# Nanobody mutations against a CapF C-terminal domain protein

The target was the capsular polysaccharide assembling protein CapF C-terminal domain-containing protein from Bacteroidota.

Target sequence: MKITPLDSFSRDDRGYISEYTHERTGQHLIVFSKAGAVRGGHYHKGLSPSKDPEITILLSGTCTFTWRLAGELDSQSAQVVAPARVEVPPGVWHALYADTDTSFIEMNSLDEHVADTFYEE

Starting nanobody, numbered sequentially along the chain: QVQLQESGGGLVAAGGSLRLSCAASGNIHRIPAMGWYRQAPGKERELVASIIVGVITKYADSVKGRFTISRDNAKNTVYLAMASLKPEDTAVYYCAALVWKRGGGLVNNPGNYDYWGQGTQVTVSS

In silico complex, binder last:
């Protein structure tokens, strides 16, 4: 699990501008979550290159990522403030809790996501 | 199917303490959030505390600093430690669980909780 804040290089009364690296082509997910939403509760196996690692760009808001190795009991958490890049390797169970309204891009198509999403038993 | 079994209620003097327990069984890997709600006679059920993905805790303003929610992941049991109890804390306390739906869930709305315990009475005498 790797969390990288994105630098802001224009910050004033209107807000800020930041850059992220465009690494993957094709379709990406855009996800909006209301404050109090929880998403995920799953892991990926890296069957698609877009899930090795999964790349999420948090565009707005604040969320809490919770993660652990799949099959283990104890989790880690970190609060992530936009703008930020989050990388999730295969075999890592993860969940995202929206502390505020949040928007993010996930660098994979819906089909890639569905085909490489697994739940613990 | 998820089953919730509450315990730990009772009668306690004002200023006292109680610990409620809620044991979850069944398809428990599908539960992103568990929480405690309470209902006093003639009032609507209100959130007391919730624990999200076993680590994120939220509290009603009326109980902050007095109540602590926690989870034992190995036992799939959620606890509500209640301290400095007041007569206004008198209510039936319900354990509730939200089950993962497609894309997750919304944990701060009681209408989204899928499973409820039968309730345990807490009575705080003055």
């Amino acid at each position: 699990m790797k969390i990288t804040p994105l630098d802001s290089f224009s910050r004033d009364d209107r807000g800020y501008i930041s850059e992220y690296t465009h690494e993957r082509t094709g379709q990406h997910l855009i996800v909006f979550s209301k404050a109090g939403a929880v998403r995920g509760g799953h892991y990926h196996k890296g069957l698609s290159p877009s899930k090795d690692p999964e790349i999420t760009i948090l565009l707005s808001g604040t969320c809490t990522f919770t993660w652990r190795l799949a099959g283990e009991l104890d989790s880690q958490s970190a609060q992530v403030v936009a703008p930020a890049r989050v990388e999730v390797p295969p075999g890592v169970w993860h969940a995202l809790y929206a502390d505020t309204d949040t928007s993010f891009i996930e660098m994979n198509s819906l089909d890639e996501h569905v085909a490489d999403t697994f739940y613990e038993e | 199917q998820v089953q919730l079994q509450e315990s730990g209620g009772g009668l306690v003097a004002a200023g006292g303490s109680l610990r409620l327990s809620c044991a979850a069984s069944g398809n428990i890997h599908r539960i992103p959030a568990m929480g405690w709600y309470r209902q006093a006679p003639g009032k609507e059920r209100e959130l007391v505390a919730s624990i999200i993905v076993g680590v994120i805790t939220k509290y009603a303003d009326s109980v902050k600093g007095r109540f602590t929610i926690s989870r034992d992941n190995a036992k799939n049991t959620v606890y509500l430690a209640m301290a400095s109890l007041k007569p206004e804390d008198t209510a039936v306390y319900y354990c509730a669980a939200l089950v993962w739906k497609r894309g997750g869930g919304l944990v701060n709305n009681p209408g989204n909780y899928d499973y409820w315990g039968q309730g345990t009475q807490v009575t705080v005498s003055s």

None of these binders was made or assayed, so all structures and binding effects are computed predictions.

## 1. Design with mutations at 53 and 106

Glutamine in place of Val53 and phenylalanine in place of Leu106 were evaluated together, and the predicted effect on binding was unfavorable. In CDR2, valine had packed against target Thr66 and Trp93. Glutamine hydrogen-bonded to Thr66 and the backbone of target Tyr97 and touched target Ala95, but left Trp93. In CDR3, phenylalanine covered the same target residues as leucine, Gly36 and Ala37. The new polar bonds may not have repaid the lost nonpolar packing, although neither mutation was isolated. Both were discarded.

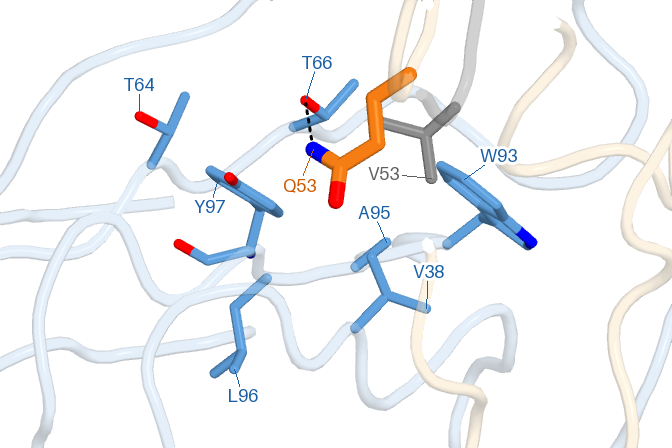
Glutamine in place of Val53 near target Thr66, Trp93, Ala95 and Tyr97, with the old side chain gray, the new one orange and target residues blue. In every panel, a dashed line is a polar contact in that particular model; the text follows the consensus of the predictions, so the two can differ.

## 2. Design with a mutation at 106

Carrying asparagine in place of Leu106, the binder was predicted to interact with the target far more strongly than the best design so far, still the starting nanobody. Asparagine kept leucine's packing on target Gly36 and Ala37 and added a hydrogen bond to the backbone of target Ala35. These small residues leave their main chain accessible, which probably suits a short amide able to pair with it. The mutation was carried forward.

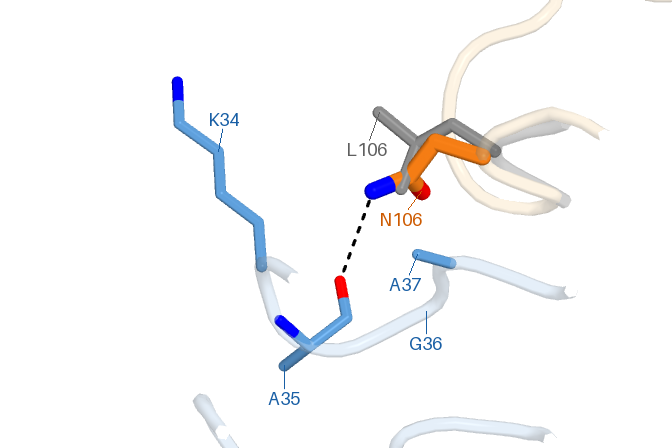
Asparagine in place of Leu106 beside target Lys34, Ala35, Gly36 and Ala37.

## 3. Design with mutations at 103 and 105

When the binder took on leucine in place of Gly103 and lysine in place of Gly105, its predicted engagement was severely impaired. Both positions lie in CDR3. Gly103 had formed a backbone hydrogen bond with target Gly40, whereas leucine only grazed target Arg39. Lysine preserved the backbone bond to target Val38 but added no packing, and binder Val107 stopped packing on target Gly36. The added side chains may have disturbed the loop's fit, and neither was retained.

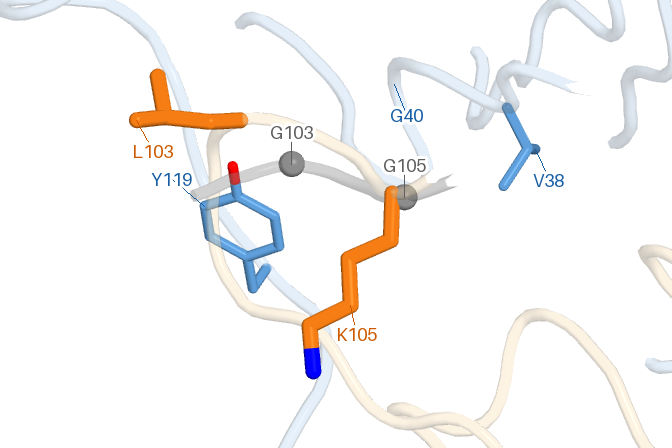
Leucine in place of Gly103 and lysine in place of Gly105, with target Val38, Gly40 and Tyr119.

## 4. Design with mutations at 100 and 107

After the introduction of leucine in place of Trp100 and glycine in place of Val107, the binder was expected to bind much more loosely. In CDR3, tryptophan had covered target Val38 through Gly41, and valine had packed on target Gly36 while bonding to it backbone to backbone. The variant could not be placed reliably on the target, so its contacts are unknown. Losing a broad ring and loosening the chain with glycine could each have contributed. The pair was dropped.

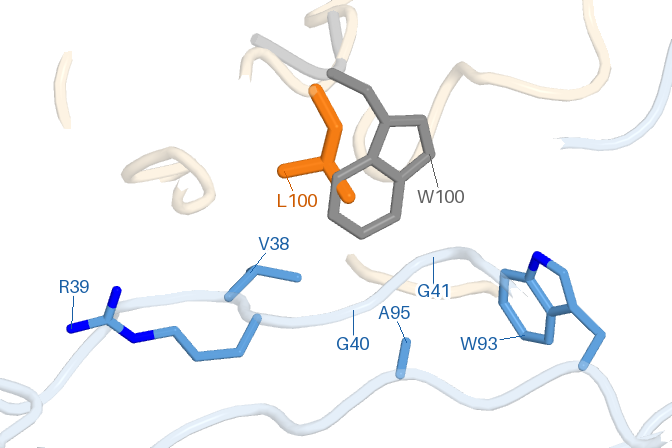
Leucine in place of Trp100, with target Val38 through Gly41, Trp93 and Ala95.

## 5. Design with mutations at 102 and 105

As a variant of the best design so far, the nanobody with proline in place of Arg102 and isoleucine in place of Gly105 was a stronger predicted binder. Neither residue at CDR3 position 102 made lasting target contact, though proline may have stiffened the loop. Isoleucine kept the backbone bond to target Val38 and added nonpolar packing against it.

In CDR1, His29 gained a hydrogen bond to target Arg68 and packing on target Leu73, while binder Arg30 reached target Glu121. Binder Pro32 and Ile52 left Val38, and binder Trp100 left target Arg39. The gain could not be assigned to either mutation, and both were carried forward.

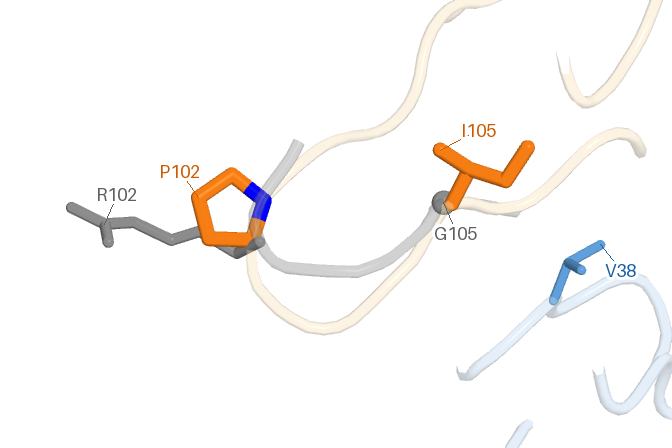
Proline in place of Arg102 and isoleucine in place of Gly105, with target Val38.

## 6. Design with a mutation at 53

Isoleucine in place of Val53 was unfavorable for predicted binding. It still packed on target Thr66 but, like glutamine earlier, lost target Trp93. Binder Trp100 regained target Arg39, while the bond from binder His29 to target Arg68 disappeared. Even one extra carbon appeared to shift the fit, suggesting a site suited to the size of valine, which was kept.

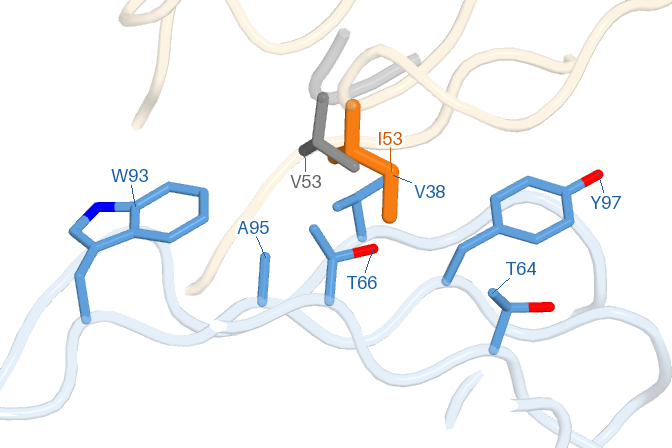
Isoleucine in place of Val53 near target Thr66, Trp93, Ala95 and Tyr97.

## 7. Design with mutations at 30 and 58

Histidine in place of Arg30 and arginine in place of Lys58 were assessed jointly, and the prediction for binding was favorable. In CDR1, arginine had packed only on target Glu121. Histidine packed on both Glu120 and Glu121 and hydrogen-bonded to the Glu121 backbone. In CDR2, lysine had bonded to and packed on target Tyr97, which arginine scarcely reached. The contacts pointed to the compact histidine ring as the likelier source of the gain, but it was not tried alone. Both mutations were carried forward.

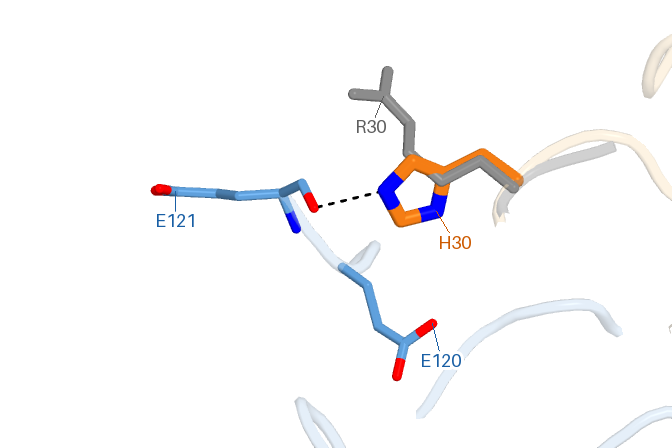
Histidine in place of Arg30 beside target Glu120 and Glu121.

## 8. Design with a mutation at 100

With asparagine in place of Trp100, the modelled interaction was far weaker than that of the best design so far. Asparagine hydrogen-bonded to the backbone of target Gly40 but gave up the ring's packing on target Val38, Gly40 and Gly41. Binder His29 also lost its bond to target Arg68. Glycines offer a flat surface for a large ring to lie against, and a small amide apparently could not replace that coverage. Tryptophan was kept.

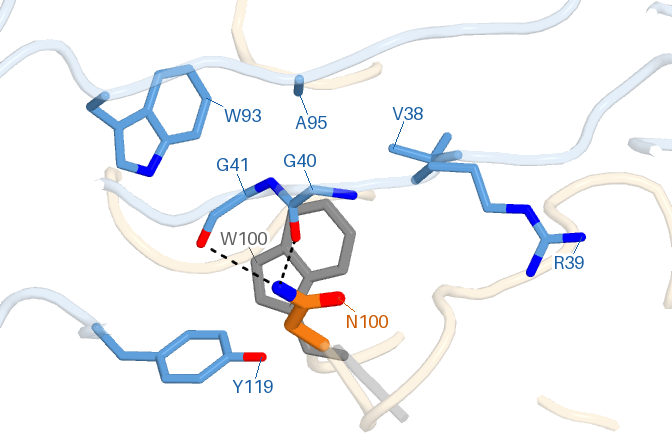
Asparagine in place of Trp100, with target Val38 through Gly41, Trp93 and Tyr119.

## 9. Design with mutations at 52 and 105

Once the binder carried leucine in place of Ile52 and phenylalanine in place of Ile105, its engagement was predicted to be greatly impaired. In CDR2, leucine kept the packing on target Tyr97 and added target Val38. Phenylalanine retained isoleucine's backbone bond and packing with Val38. These local contacts did not explain the decline. The losses appeared in CDR1, where His29 left target Arg68 and Leu73 and His30 left target Glu120, perhaps because crowding around Val38 tilted the binder. Both mutations were discarded.

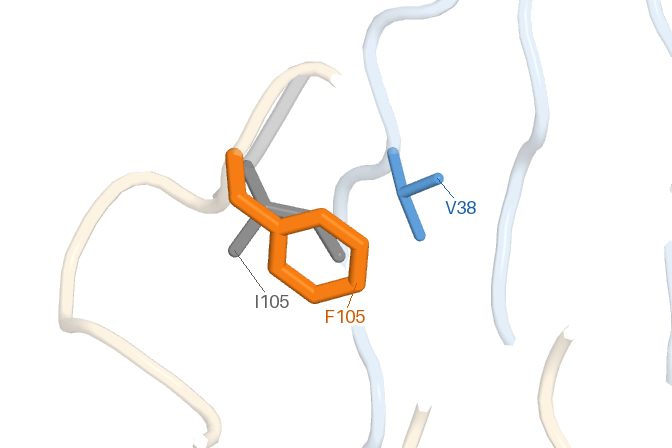
Phenylalanine in place of Ile105 beside target Val38.

## 10. Design with mutations at 29 and 30

After receiving arginine in place of both His29 and His30, the binder was predicted to bind more loosely. Position 29 traded its bond to target Arg68 and packing on target Leu73 for packing on target Glu121. Position 30 lost target Glu120 and Glu121 and only brushed target Tyr119. Although positive charge might seem suited to the glutamates, no salt bridge appeared, and target Arg68 may have repelled the arginine at 29. The histidines were retained.

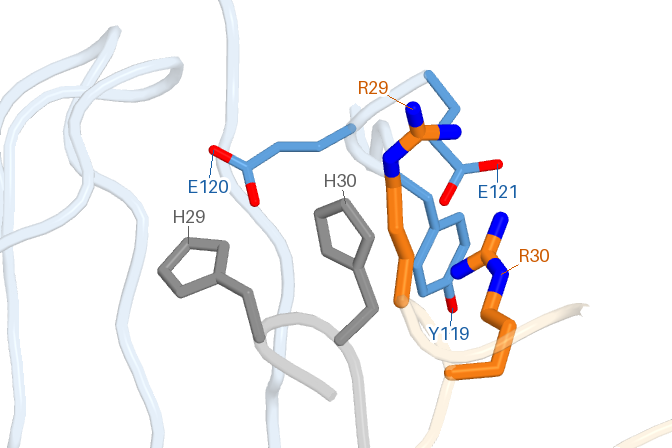
Arginine in place of His29 and His30 near target Tyr119, Glu120 and Glu121, with the old binder laid onto the new pose.

## 11. Design with a mutation at 55

Relative to the best design so far, the variant with proline in place of Val55 was a weaker predicted binder. Valine had packed on target Thr66, whereas proline lay against target Ser77. Binder Val53 also left Thr66, gaining target Ala95, while binder His29 lost its bond to target Arg68 and binder His30 lost target Glu120. Proline's constrained backbone may have reshaped CDR2 and drawn both valine positions away from Thr66. It was not adopted.

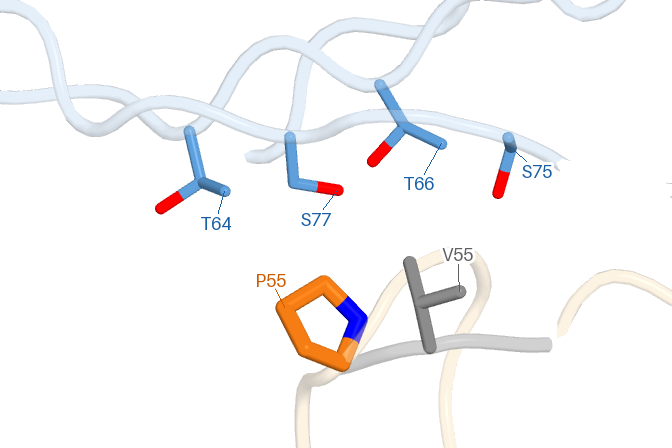
Proline in place of Val55 near target Thr64, Thr66, Ser75 and Ser77.

## 12. Design with mutations at 103 and 105

Arginine in place of Gly103, combined with leucine in place of Ile105, was roughly neutral for predicted binding. Glycine's backbone had bonded to target Arg39, while arginine made no persistent contact. Leucine kept the backbone bond to target Val38 but not the packing. Binder His30 lost target Glu120 and its bond to target Glu121, took over the bond to target Arg68 from binder His29, and also packed on Arg68 and bonded to target Ser75. This rearrangement may have offset the CDR3 losses. The best design so far was unchanged.

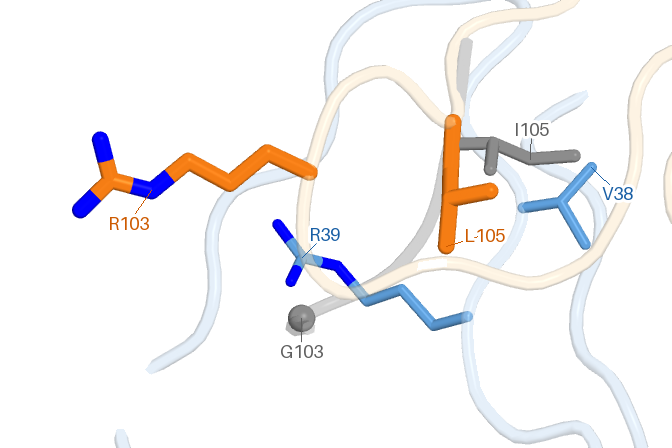
Arginine in place of Gly103 and leucine in place of Ile105, with target Val38 and Arg39.

## 13. Design with mutations at 29 and 53

Lysine in place of His29 and isoleucine in place of Val53 were evaluated as a pair, and the computed effect on binding was strongly unfavorable. Lysine lost histidine's contacts with target Arg68 and Leu73 and only skimmed target Glu121, on which binder His30 no longer packed. Isoleucine moved from target Thr66 and Trp93 to Ala95. It had already fared poorly alone in an earlier background, and a positive charge near Arg68 plausibly added to the cost. Neither mutation was kept.

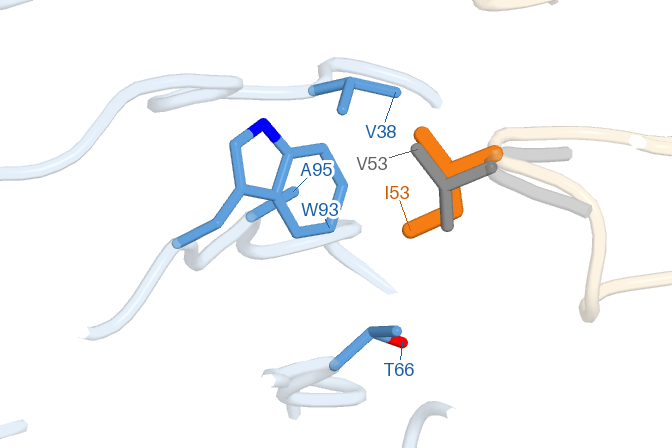
Isoleucine in place of Val53 near target Val38, Thr66, Trp93 and Ala95.

## 14. Design with a mutation at 100

Carrying phenylalanine in place of Trp100, the binder formed a far weaker predicted interaction than the best design so far. The smaller ring reached the same target residues, Val38, Gly40 and Gly41. Elsewhere, however, binder His29 lost its bond to target Arg68, binder His30 its packing on target Glu121, and binder Val55 its packing on target Thr66. Aromatic character alone seemed insufficient, and tryptophan's full size may have helped position the other loops. Tryptophan stayed.

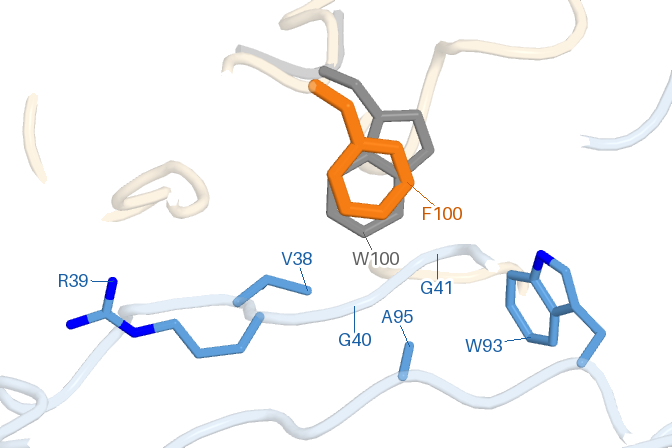
Phenylalanine in place of Trp100, with target Val38 through Gly41, Trp93 and Ala95.

## 15. Design with a mutation at 100

When the binder took on valine in place of Trp100, its expected engagement was sharply impaired. Valine left target Val38, Gly40 and Gly41 and packed on target Tyr119 instead. Binder His30, Val53 and Val55 lost their packing on target Glu121, Trp93 and Thr66, respectively, although framework Asn73 gained a bond to the backbone of target Leu73. A small nonpolar side chain was probably unable to span the surface that tryptophan had covered, and the mutation was dropped.

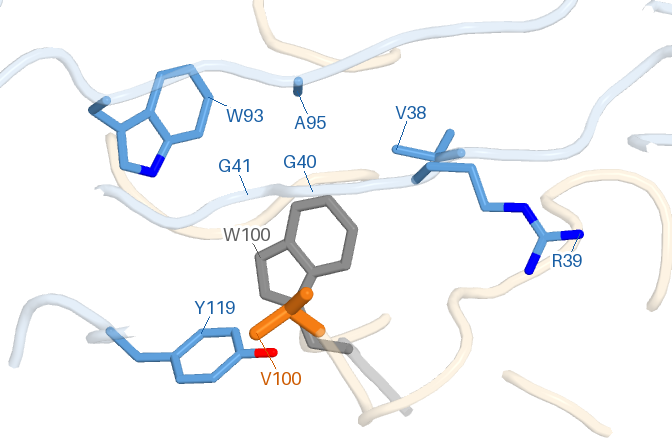
Valine in place of Trp100, with target Val38 through Gly41, Trp93 and Tyr119.

## 16. Design with mutations at 100 and 106

After the introduction of glutamine in place of Trp100 and methionine in place of Asn106, the binder was expected to bind more loosely. Glutamine bonded to the backbone of target Gly40 and packed on target Gly41 and Tyr119, but lost target Val38. Methionine kept the packing on target Gly36 and Ala37 without the bond to target Ala35. The decline was milder than in the other designs lacking Trp100, possibly because glutamine combined a hydrogen bond with some packing, though its effect was not isolated. Neither mutation was retained.

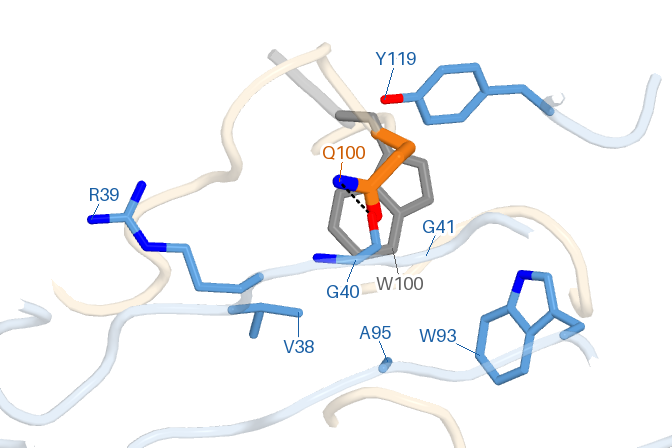
Glutamine in place of Trp100, with target Val38 through Gly41, Trp93 and Tyr119.

## Final design and the target's preferences

Design 7 was the best overall, with a confidently modelled interface and much stronger predicted binding than the start. It carried histidine in place of Arg30, arginine in place of Lys58, proline in place of Arg102, isoleucine in place of Gly105 and asparagine in place of Leu106.

Final sequence: QVQLQESGGGLVAAGGSLRLSCAASGNIHHIPAMGWYRQAPGKERELVASIIVGVITRYADSVKGRFTISRDNAKNTVYLAMASLKPEDTAVYYCAALVWKPGGINVNNPGNYDYWGQGTQVTVSS

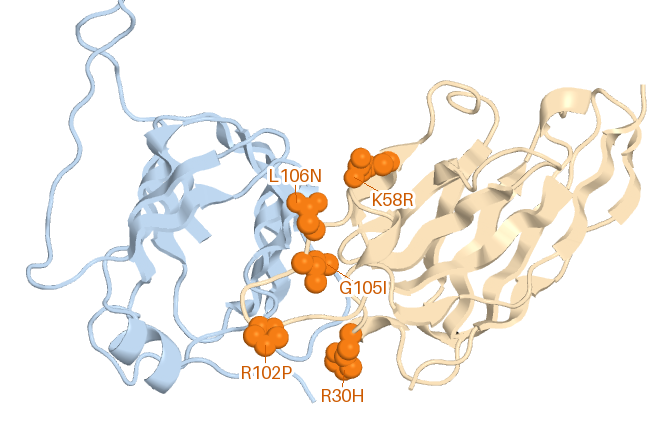
The final complex, with the target pale blue, the binder pale orange and side chains that differ from the start as orange spheres.

The predictions favored a CDR3 that followed the target's main chain from Ala35 to Gly41. Binder Gly103, Ile105 and Val107 made backbone hydrogen bonds, and binder Asn106 and Asn108 bonded to the Ala35 backbone. The short amide at 106 was the only gain shown by a single mutation. Position 100 called for tryptophan's broad ring, as every design without it fared worse. Isoleucine at 105 packed on target Val38, although its benefit was never separated from that of binder Pro102.

In CDR2, the predictions favored compact nonpolar side chains: Val53 against target Thr66 and Trp93, Val55 against Thr66, and Ile52 and Ile56 against target Tyr97. In CDR1, they favored histidine at 29, facing target Arg68 and Leu73, and at 30, facing target Glu120 and Glu121. The changes to avoid, by these predictions, were smaller residues at 100, longer ones at 53 and proline at 55. Lysine or arginine at 29 and lysine or phenylalanine at 105 also appeared only in weaker designs, though always alongside another mutation.